Designing a minibinder against an SHSP domain-containing protein

How can a small protein cover a long, oily surface studded with charges? That is the problem posed by this SHSP domain-containing protein from the TACK group, whose largely helical site mixes phenylalanines and methionines with glutamates and arginines. Every effect described here rests on a model's scoring of a predicted interface, so structures and outcomes alike are computed, not measured.

Target sequence: MYEVMNMGFEEFEEMIDEFFERFERIIREMRRKMKAFEEYLTEDIEGGALKPLTSVYVSGDKITVTADLPLVEPSSIKVELLNPKILYIEAKIKREIPSTYISCSLPPCTFKYFKARVRLPFPATKISSVKLYRDILEVVLLRE

Starting binder, 72 residues: MRLEELIRRFFGDDIEAYTREVDEMERILEELVRRYPGEKGRLLRRALRKFRRKREEYEEVVRRIRERARAQ

Co-folded model of the target and the binder:
């Protein structure tokens, strides 16, 4: 740092360029780690199941659960209250395997299902509606 | 309860270490801006503005990591 005080202008510009190159490397590394983290958060590959992104909203006597289910067969969607506080969601992922490419067909690479157990903030008595629109599953439940 | 533990398990101290490094880099630029008038000073002020804009990208990545961890 203090060596910069004696630098010529061209050396000064080079230092600034190196400064930004270092910063760019930090950002790239963090983005790489973020991508790996997101892959880590997808569920156990050995079981062939992915954990979908879910959100829970409460309004009055209703609990609304949404789940992001891209590439699912709509007819395969199963939704069940396992108990008053746990909603189970399952959906089969459509299988797309290019004929010319090795599939991610082994359990570690191939995801066959989305599965989720969603903890509810309040006990629910029943599922009021189940709708899928543009890969978003919406489940509305009635509170006790 | 899972946020900081999950982040620490996967990232160790990386986020904190990089944030300290980015903080130090900004601090260095701020000091240089104070010390140099003239052409060097103008270049440094431009560099500091560019650095701060670029820092928003870094902070967005950290924010997204925390959001994904919280969703677990």
């Amino acid at each position: 740092m203090y060596e910069v005080m004696n630098m010529g202008f061209e050396e000064f510009e080079e230092m600034i360029d190196e400064f930004f190159e270092r910063f760019e490397r930090i950002i790239r590394e963090m983005r790489r780690k973020m991508k790996a983290f997101e892959e880590y958060l997808t569920e156990d590959i050995e079981g062939g199941a992915l954990k979908p992104l879910t959100s829970v909203y409460v309004s009055g006597d209703k609990i609304t659960v949404t789940a992001d289910l891209p590439l699912v067969e709509p007819s395969s969607i199963k939704v069940e209250l396992l108990n008053p506080k746990i909603l189970y969601i399952e959906a089969k992922i459509k299988r797309e395997i290019p004929s010319t490419y090795i599939s991610c067909s082994l359990p570690p690479c191939t995801f066959k299902y989305f599965k989720a157990r969603v903890r509810l903030p309040f006990p629910a008595t029943k599922i009021s509606s189940v709708k899928l629109y543009r890969d978003i599953l919406e489940v509305v439940l009635l509170r006790e | 309860m899972r946020l900081e533990e999950l982040i620490r398990r996967f990232f160790g101290d990386d986020i904190e270490a990089y944030t300290r490094e980015v903080d130090e880099m900004e601090r260095i630029l701020e000091e240089l801006v104070r010390r140099y008038p003239g052409e060097k000073g103008r270049l440094l002020r431009r560099a500091l503005r560019k650095f701060r804009r670029k820092r928003e990208e870094y902070e967005e990545v950290v924010r997204r990591i925390r959001e994904r961890a919280r969703a677990q």

All changes are in the binder. Each variant is built on and compared with the parent sequence, the best design up to that point.

1. What follows from p.Arg9Gln, p.Phe11Tyr, p.Tyr18His and p.Ile65Val? Arg9 has no steady partner, while Phe11 touches target Lys33 and Phe37, Tyr18 target Ile26, Glu29 and Met30, and Ile65 target Met34 and Phe37. The set is predicted to be strongly deleterious. The model cannot place the binder reliably, perhaps because three packing residues become smaller or more polar.

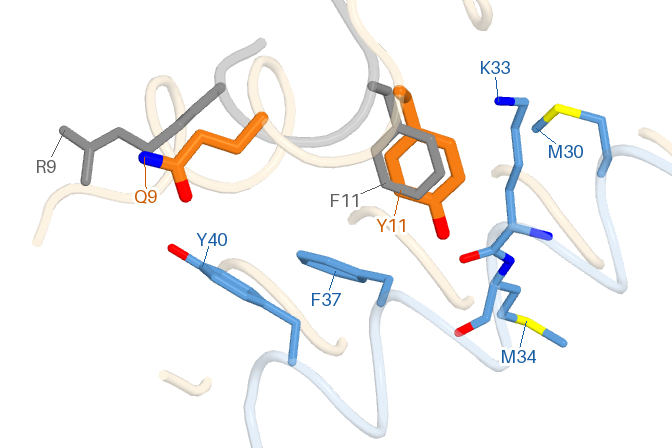
Changes p.Phe11Tyr and p.Arg9Gln near target Lys33, Phe37 and Tyr40, with old side chains gray, new ones orange and target residues blue. Dashes in these pictures mark polar contacts in a single prediction; the text follows the consensus of the predictions, so the two can differ.

2. How do p.Leu6Met, p.Ile28Leu, p.Phe51Met and p.Ala69Gly fare? Leu6 and Ala69 meet target Phe37, Ile28 meets target Met1 and Phe19, and Phe51 sits among target Phe19, Phe20 and Phe23. The variant is far inferior by the score. Its placement is uncertain; losing the ring at 51 is one plausible cause.

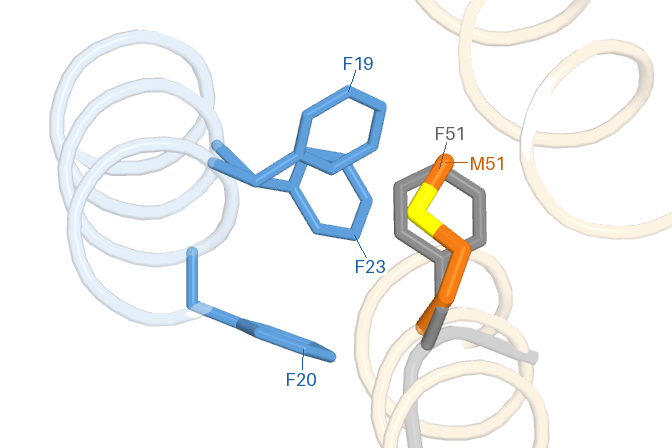
Change p.Phe51Met beside target Phe19, Phe20 and Phe23.

3. What about p.Leu32Met with p.Lys50Gln? Leu32 rests against target Met1 and Val4, and Lys50 against target Phe20. The pair is predicted to be deleterious. No dependable complex emerges, so contacts cannot explain why.

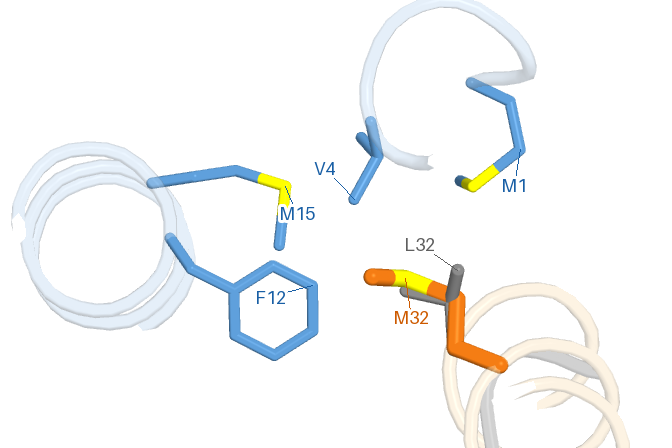
Change p.Leu32Met near target Met1, Val4, Phe12 and Met15.

4. What happens with p.Tyr18Ala, p.Glu21Arg, p.Tyr36Leu and p.Lys54Arg? Tyr18 covers target Ile26, Glu29 and Met30, while Glu21 and Lys54 form salt bridges with target Arg22 and Glu24, respectively. Loop residue Tyr36 touches target Phe12 and hydrogen-bonds to the backbone of target Val4 and Met5. The combination is predicted to be neutral and is not adopted. Ala18 makes scant contact and Arg21 loses the bridge, but Arg54 keeps its own. Leu36 lies against target Met5 and Phe12, and binder Lys40 takes over the backbone bonds. Gains and losses may cancel.

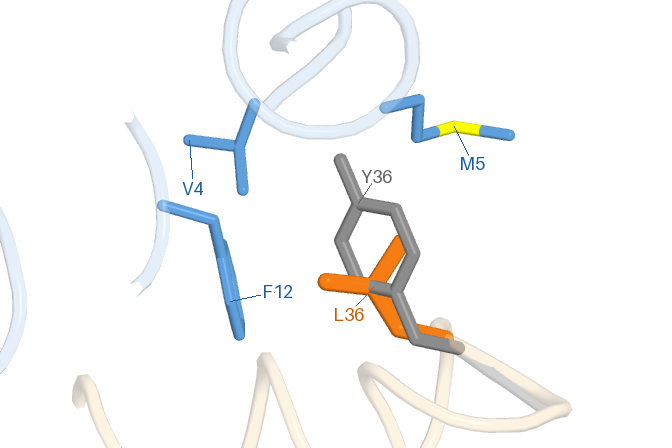
Change p.Tyr36Leu beside target Val4, Met5 and Phe12.

5. How does the binder respond to p.Leu6Phe, p.Val22Trp, p.Tyr36Phe and p.Phe51Met? Leu6 contacts target Phe37, Val22 target Phe23 and Ile26, Tyr36 the target's N-terminal segment, and Phe51 the three phenylalanines. By the score, this variant is much inferior. It has no trustworthy pose. Crowding at 6 or 22, or the missing ring at 51, could be responsible.

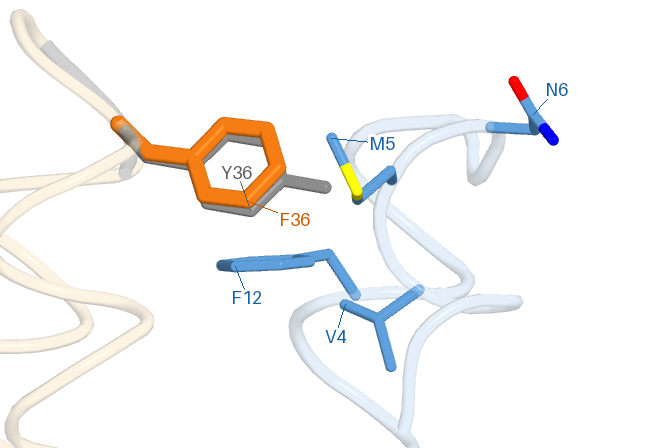
Change p.Tyr36Phe near target Val4, Met5, Asn6 and Phe12.

6. What does p.Phe51Asp do alone? Phe51, in the third helix, nestles against target Phe19, Phe20 and Phe23. The predicted effect is severely deleterious. The binder no longer docks convincingly, probably because a short, charged side chain is costly to bury and cannot replace aromatic packing.

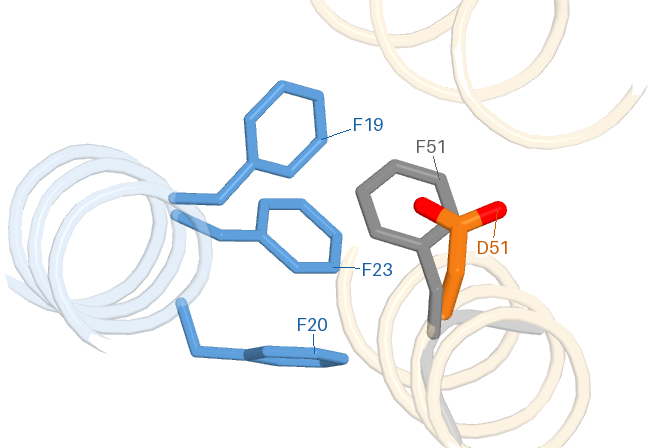
Change p.Phe51Asp beside target Phe19, Phe20 and Phe23.

7. Where do p.Ile15Lys and p.Glu21Arg lead? Ile15 touches target Met30, and Glu21 pairs with target Arg22. The result is far inferior by the score, with no reliable placement. Since Arg21 also appears in neutral variant 4, suspicion falls on lysine beside the oily methionine, though that change is not isolated.

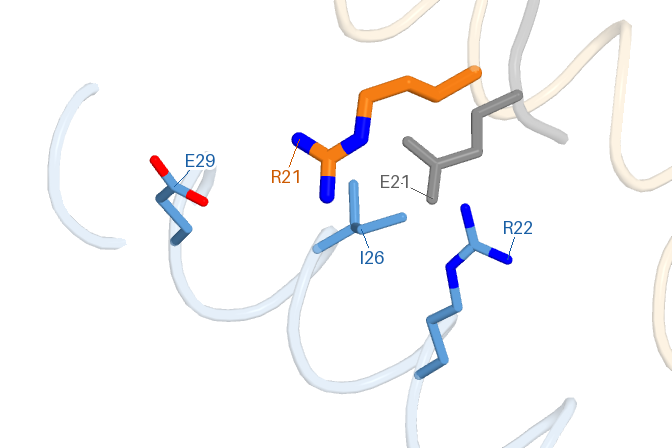
Change p.Glu21Arg near target Arg22, Ile26 and Glu29.

8. What comes of p.Met25Leu and p.Gln72Asn? Met25 spans target Phe19, Arg22 and Phe23, and Gln72 touches target Leu41. Together they are predicted to be deleterious. Asn72 keeps its contact, but Leu25 reaches only Phe19, and binder Arg68 loses its bridge to target Glu38. Methionine's longer, flexible chain may fit this spot better.

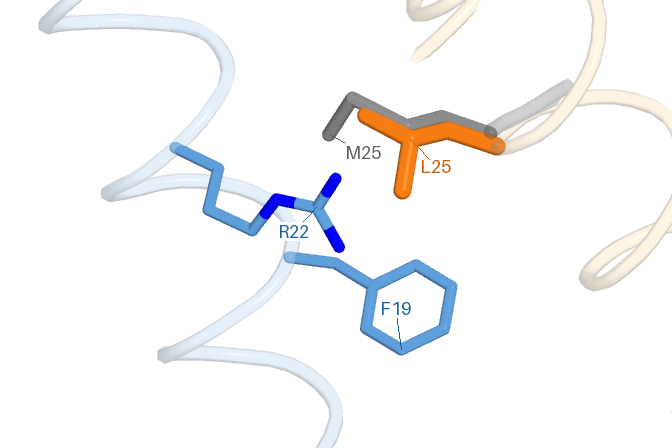
Change p.Met25Leu beside target Phe19 and Arg22.

9. And p.Glu21Lys with p.Arg35Lys? Glu21 bridges to target Arg22, while Arg35 only grazes target Met5. The score marks the pair as greatly inferior, and the pose is uncertain. Repulsion from Arg22 may contribute, but variant 4 accommodates a positive charge at 21, so the explanation is incomplete.

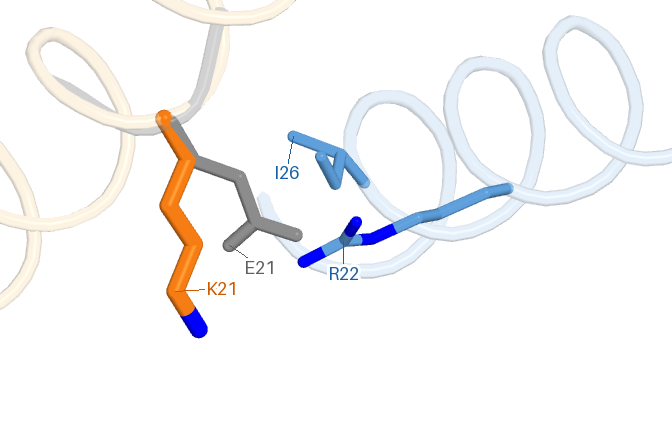
Change p.Glu21Lys near target Arg22 and Ile26.

10. What is the effect of p.Leu6Ile, p.Phe11Glu, p.Tyr36Asp and p.Arg55Ile? Leu6 and Phe11 lean on target Phe37, Tyr36 on target Val4, Met5 and Phe12, and Arg55 on target Phe23. This set is predicted to be highly deleterious. The model finds no convincing arrangement, plausibly because two acids replace rings facing largely nonpolar patches.

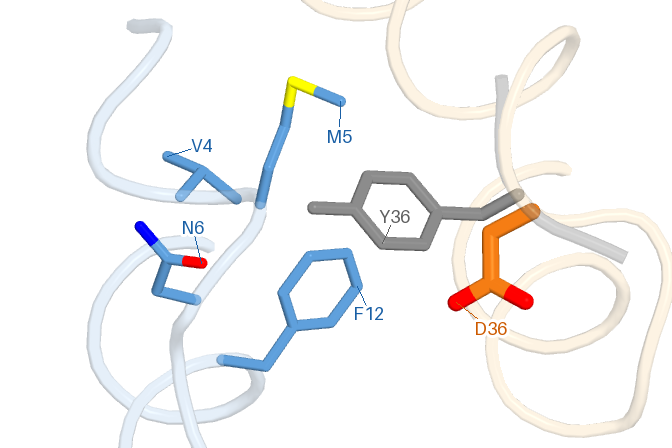
Change p.Tyr36Asp near target Val4, Met5, Asn6 and Phe12.

11. Does p.Arg9Glu matter by itself? Arg9, in the first helix, has no consistent target contact. The change is predicted to be beneficial, and this variant becomes the parent sequence. Glu9 brushes target Tyr40, Ile86 and Arg119, and binder Leu6 gains contact with target Leu41. An acid probably suits the neighborhood of Arg119 better than another arginine, although no salt bridge appears.

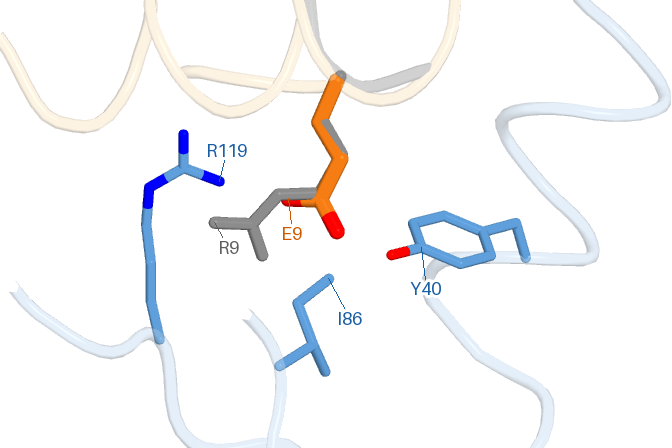
Change p.Arg9Glu near target Tyr40, Ile86 and Arg119.

12. How about p.Tyr36Leu with p.Glu39Arg? In the current parent sequence, Tyr36 touches target Val4 and Phe12, and Glu39 touches target Phe9. The pair is superior by the score, and both changes carry forward. Leu36 meets target Met5 and Phe12, Arg39 stays on Phe9, and binder Lys40 gains a hydrogen bond to the Met5 backbone. That bond also accompanies Leu36 in variant 4, suggesting that leucine makes room for it, but neither change is tested alone.

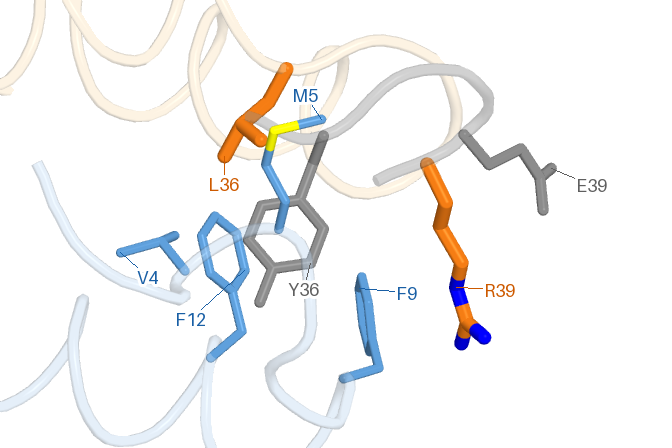
Changes p.Tyr36Leu and p.Glu39Arg near target Val4, Met5, Phe9 and Phe12.

13. What does p.Glu9Val bring? Glu9 now hydrogen-bonds to target Tyr40. Valine is predicted to be deleterious, so glutamate stays. Val9 only skims target Asn83 and has no polar group to keep the bond, which likely accounts for the loss.

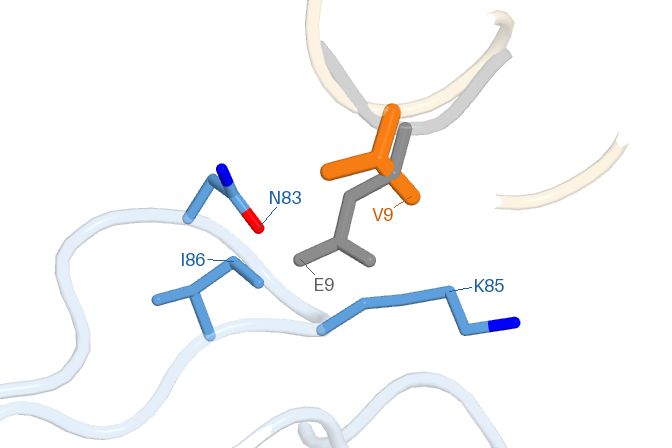
Change p.Glu9Val near target Asn83, Lys85 and Ile86.

14. How do p.Phe10Asn and p.Lys50Arg perform? Phe10 lies across target Ala36, Phe37 and Tyr40, and Lys50 along target Phe20. This variant proves far inferior by the score. Arg50 keeps its contact, whereas Asn10 has no steady partner and binder Ile65 slips off target Phe37. The lost ring is the likelier cause.

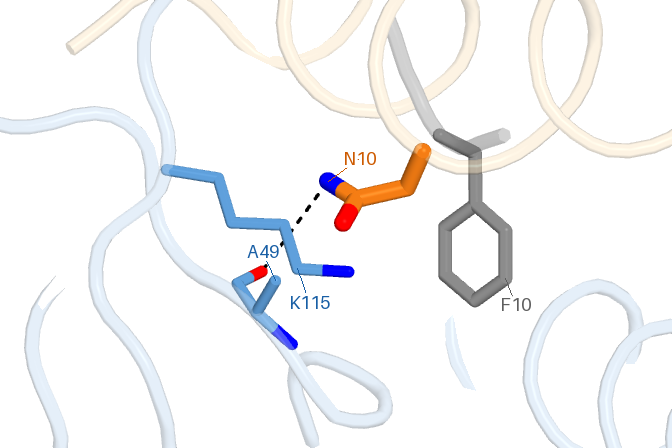
Change p.Phe10Asn with target Ala49 and Lys115.

15. What results from p.Met1Ser, p.Leu3Ala, p.Lys50Arg and p.Val61Ile? Binder Met1 and Leu3 make no lasting contact, Lys50 touches target Phe20, and Val61 touches target Met30, Arg31 and Met34. The group is predicted to be beneficial and enters the parent sequence. The new residues have the same partners as the old, so contacts do not explain the gain, though isoleucine may fill its space more snugly. Arg50's presence here strengthens the case against Asn10 in variant 14.

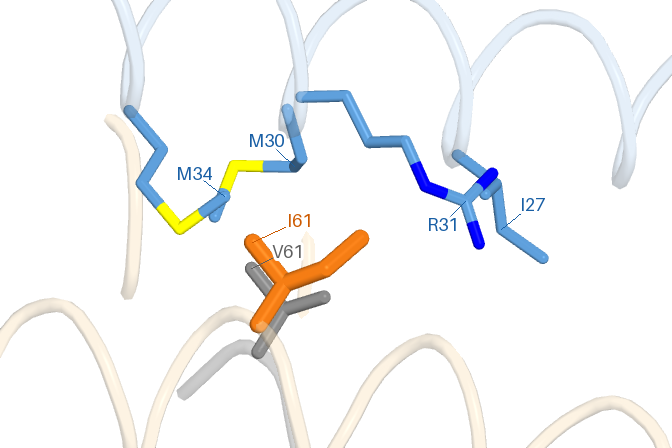
Change p.Val61Ile beside target Ile27, Met30, Arg31 and Met34.

16. What do p.Ile28Phe, p.Leu43Ala, p.Leu44Ala and p.Arg68Leu do together? Ile28 touches target Phe19, both leucines meet target Phe12, and Arg68 bridges to target Glu38. The variant is superior by the score, and all four changes are kept. Phe28 reaches target Met15 as well as Phe19, and Leu68 trades the bridge for packing against target Phe37 and Glu38. Ala43 touches target Phe9 and Phe12, Ala44 hardly reaches Phe12, and binder Leu32 now meets it. Broader nonpolar packing may explain the shared gain.

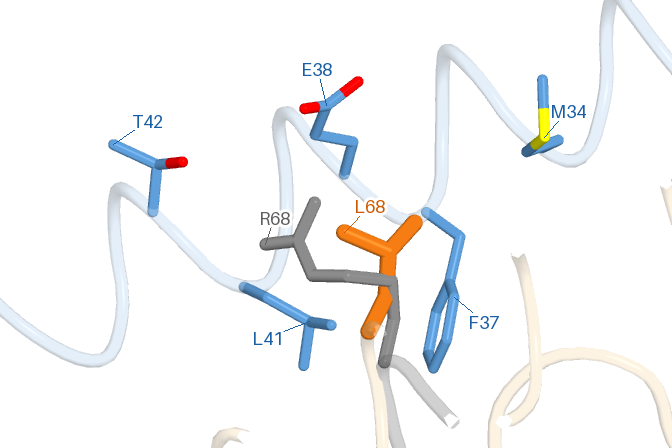
Change p.Arg68Leu near target Met34, Phe37, Glu38 and Leu41.

17. What happens with p.Phe10His, p.Thr19Ile, p.Arg42Glu and p.Leu68Glu? Phe10 covers target Ala36, Phe37 and Tyr40, and Leu68 target Phe37 and Glu38; Thr19 and Arg42 have no regular partners. The set is predicted to be deleterious. His10 hydrogen-bonds to the Phe37 backbone but packs against that residue alone, and Glu68 puts a negative charge close to Glu38. Reduced coverage and repulsion are both plausible causes.

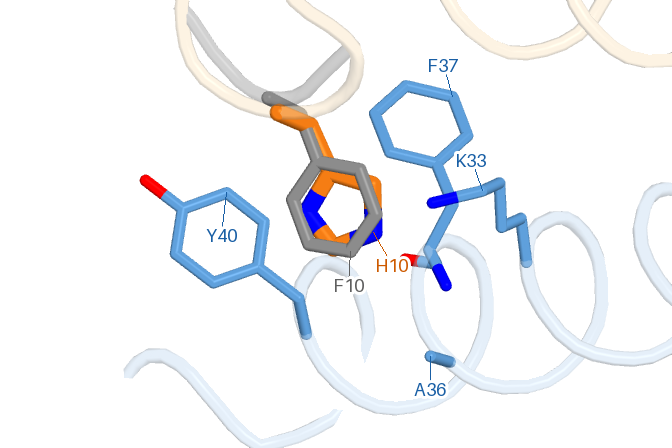
Change p.Phe10His beside target Lys33, Ala36, Phe37 and Tyr40.

The best design overall is variant 16, which also carries the changes from variants 11, 12 and 15. It is far superior to the start by the score, and its interface is predicted with confidence.

Final binder: SRAEELIREFFGDDIEAYTREVDEMERFLEELVRRLPGRKGRAARRALRRFRRKREEYEEIVRRIRELARAQ

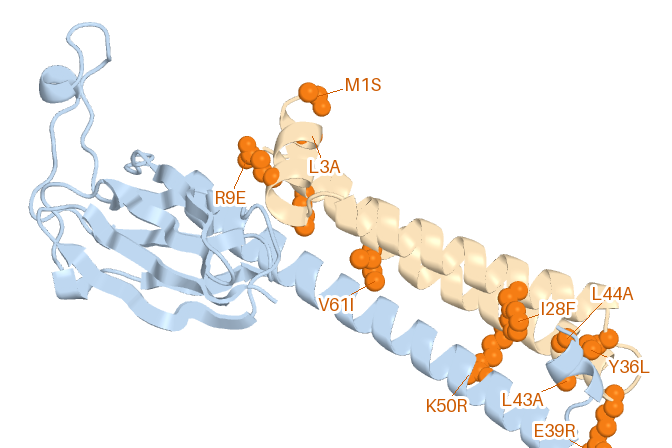
The final complex, with the target pale blue, the binder pale orange and side chains that differ from the start as orange spheres.

So what does this target want from a binder? The predictions favor nonpolar cover along its whole helical face. The clearest case is binder Phe51, against target Phe19, Phe20 and Phe23, followed by binder Phe10, against target Phe37 and Tyr40. With less direct evidence, they favor Phe11, Met25 and Phe28 in the binder, and aliphatic side chains at 32, 36, 61, 65 and 68.

Around this core, the predictions favor glutamate at binder position 9, near target Tyr40 and Arg119. The final model also has binder Lys40 bonding to the target's N-terminal backbone, and binder Asp14, Glu21, Lys54, Glu57 and Arg64 pairing with target Lys33, Arg22, Glu24, Arg31 and Glu38, respectively, though none of these links is tested alone. The things to avoid appear to be charged or small polar residues in place of the rings that face target phenylalanines, lysine against target Met30, and an acid beside target Glu38.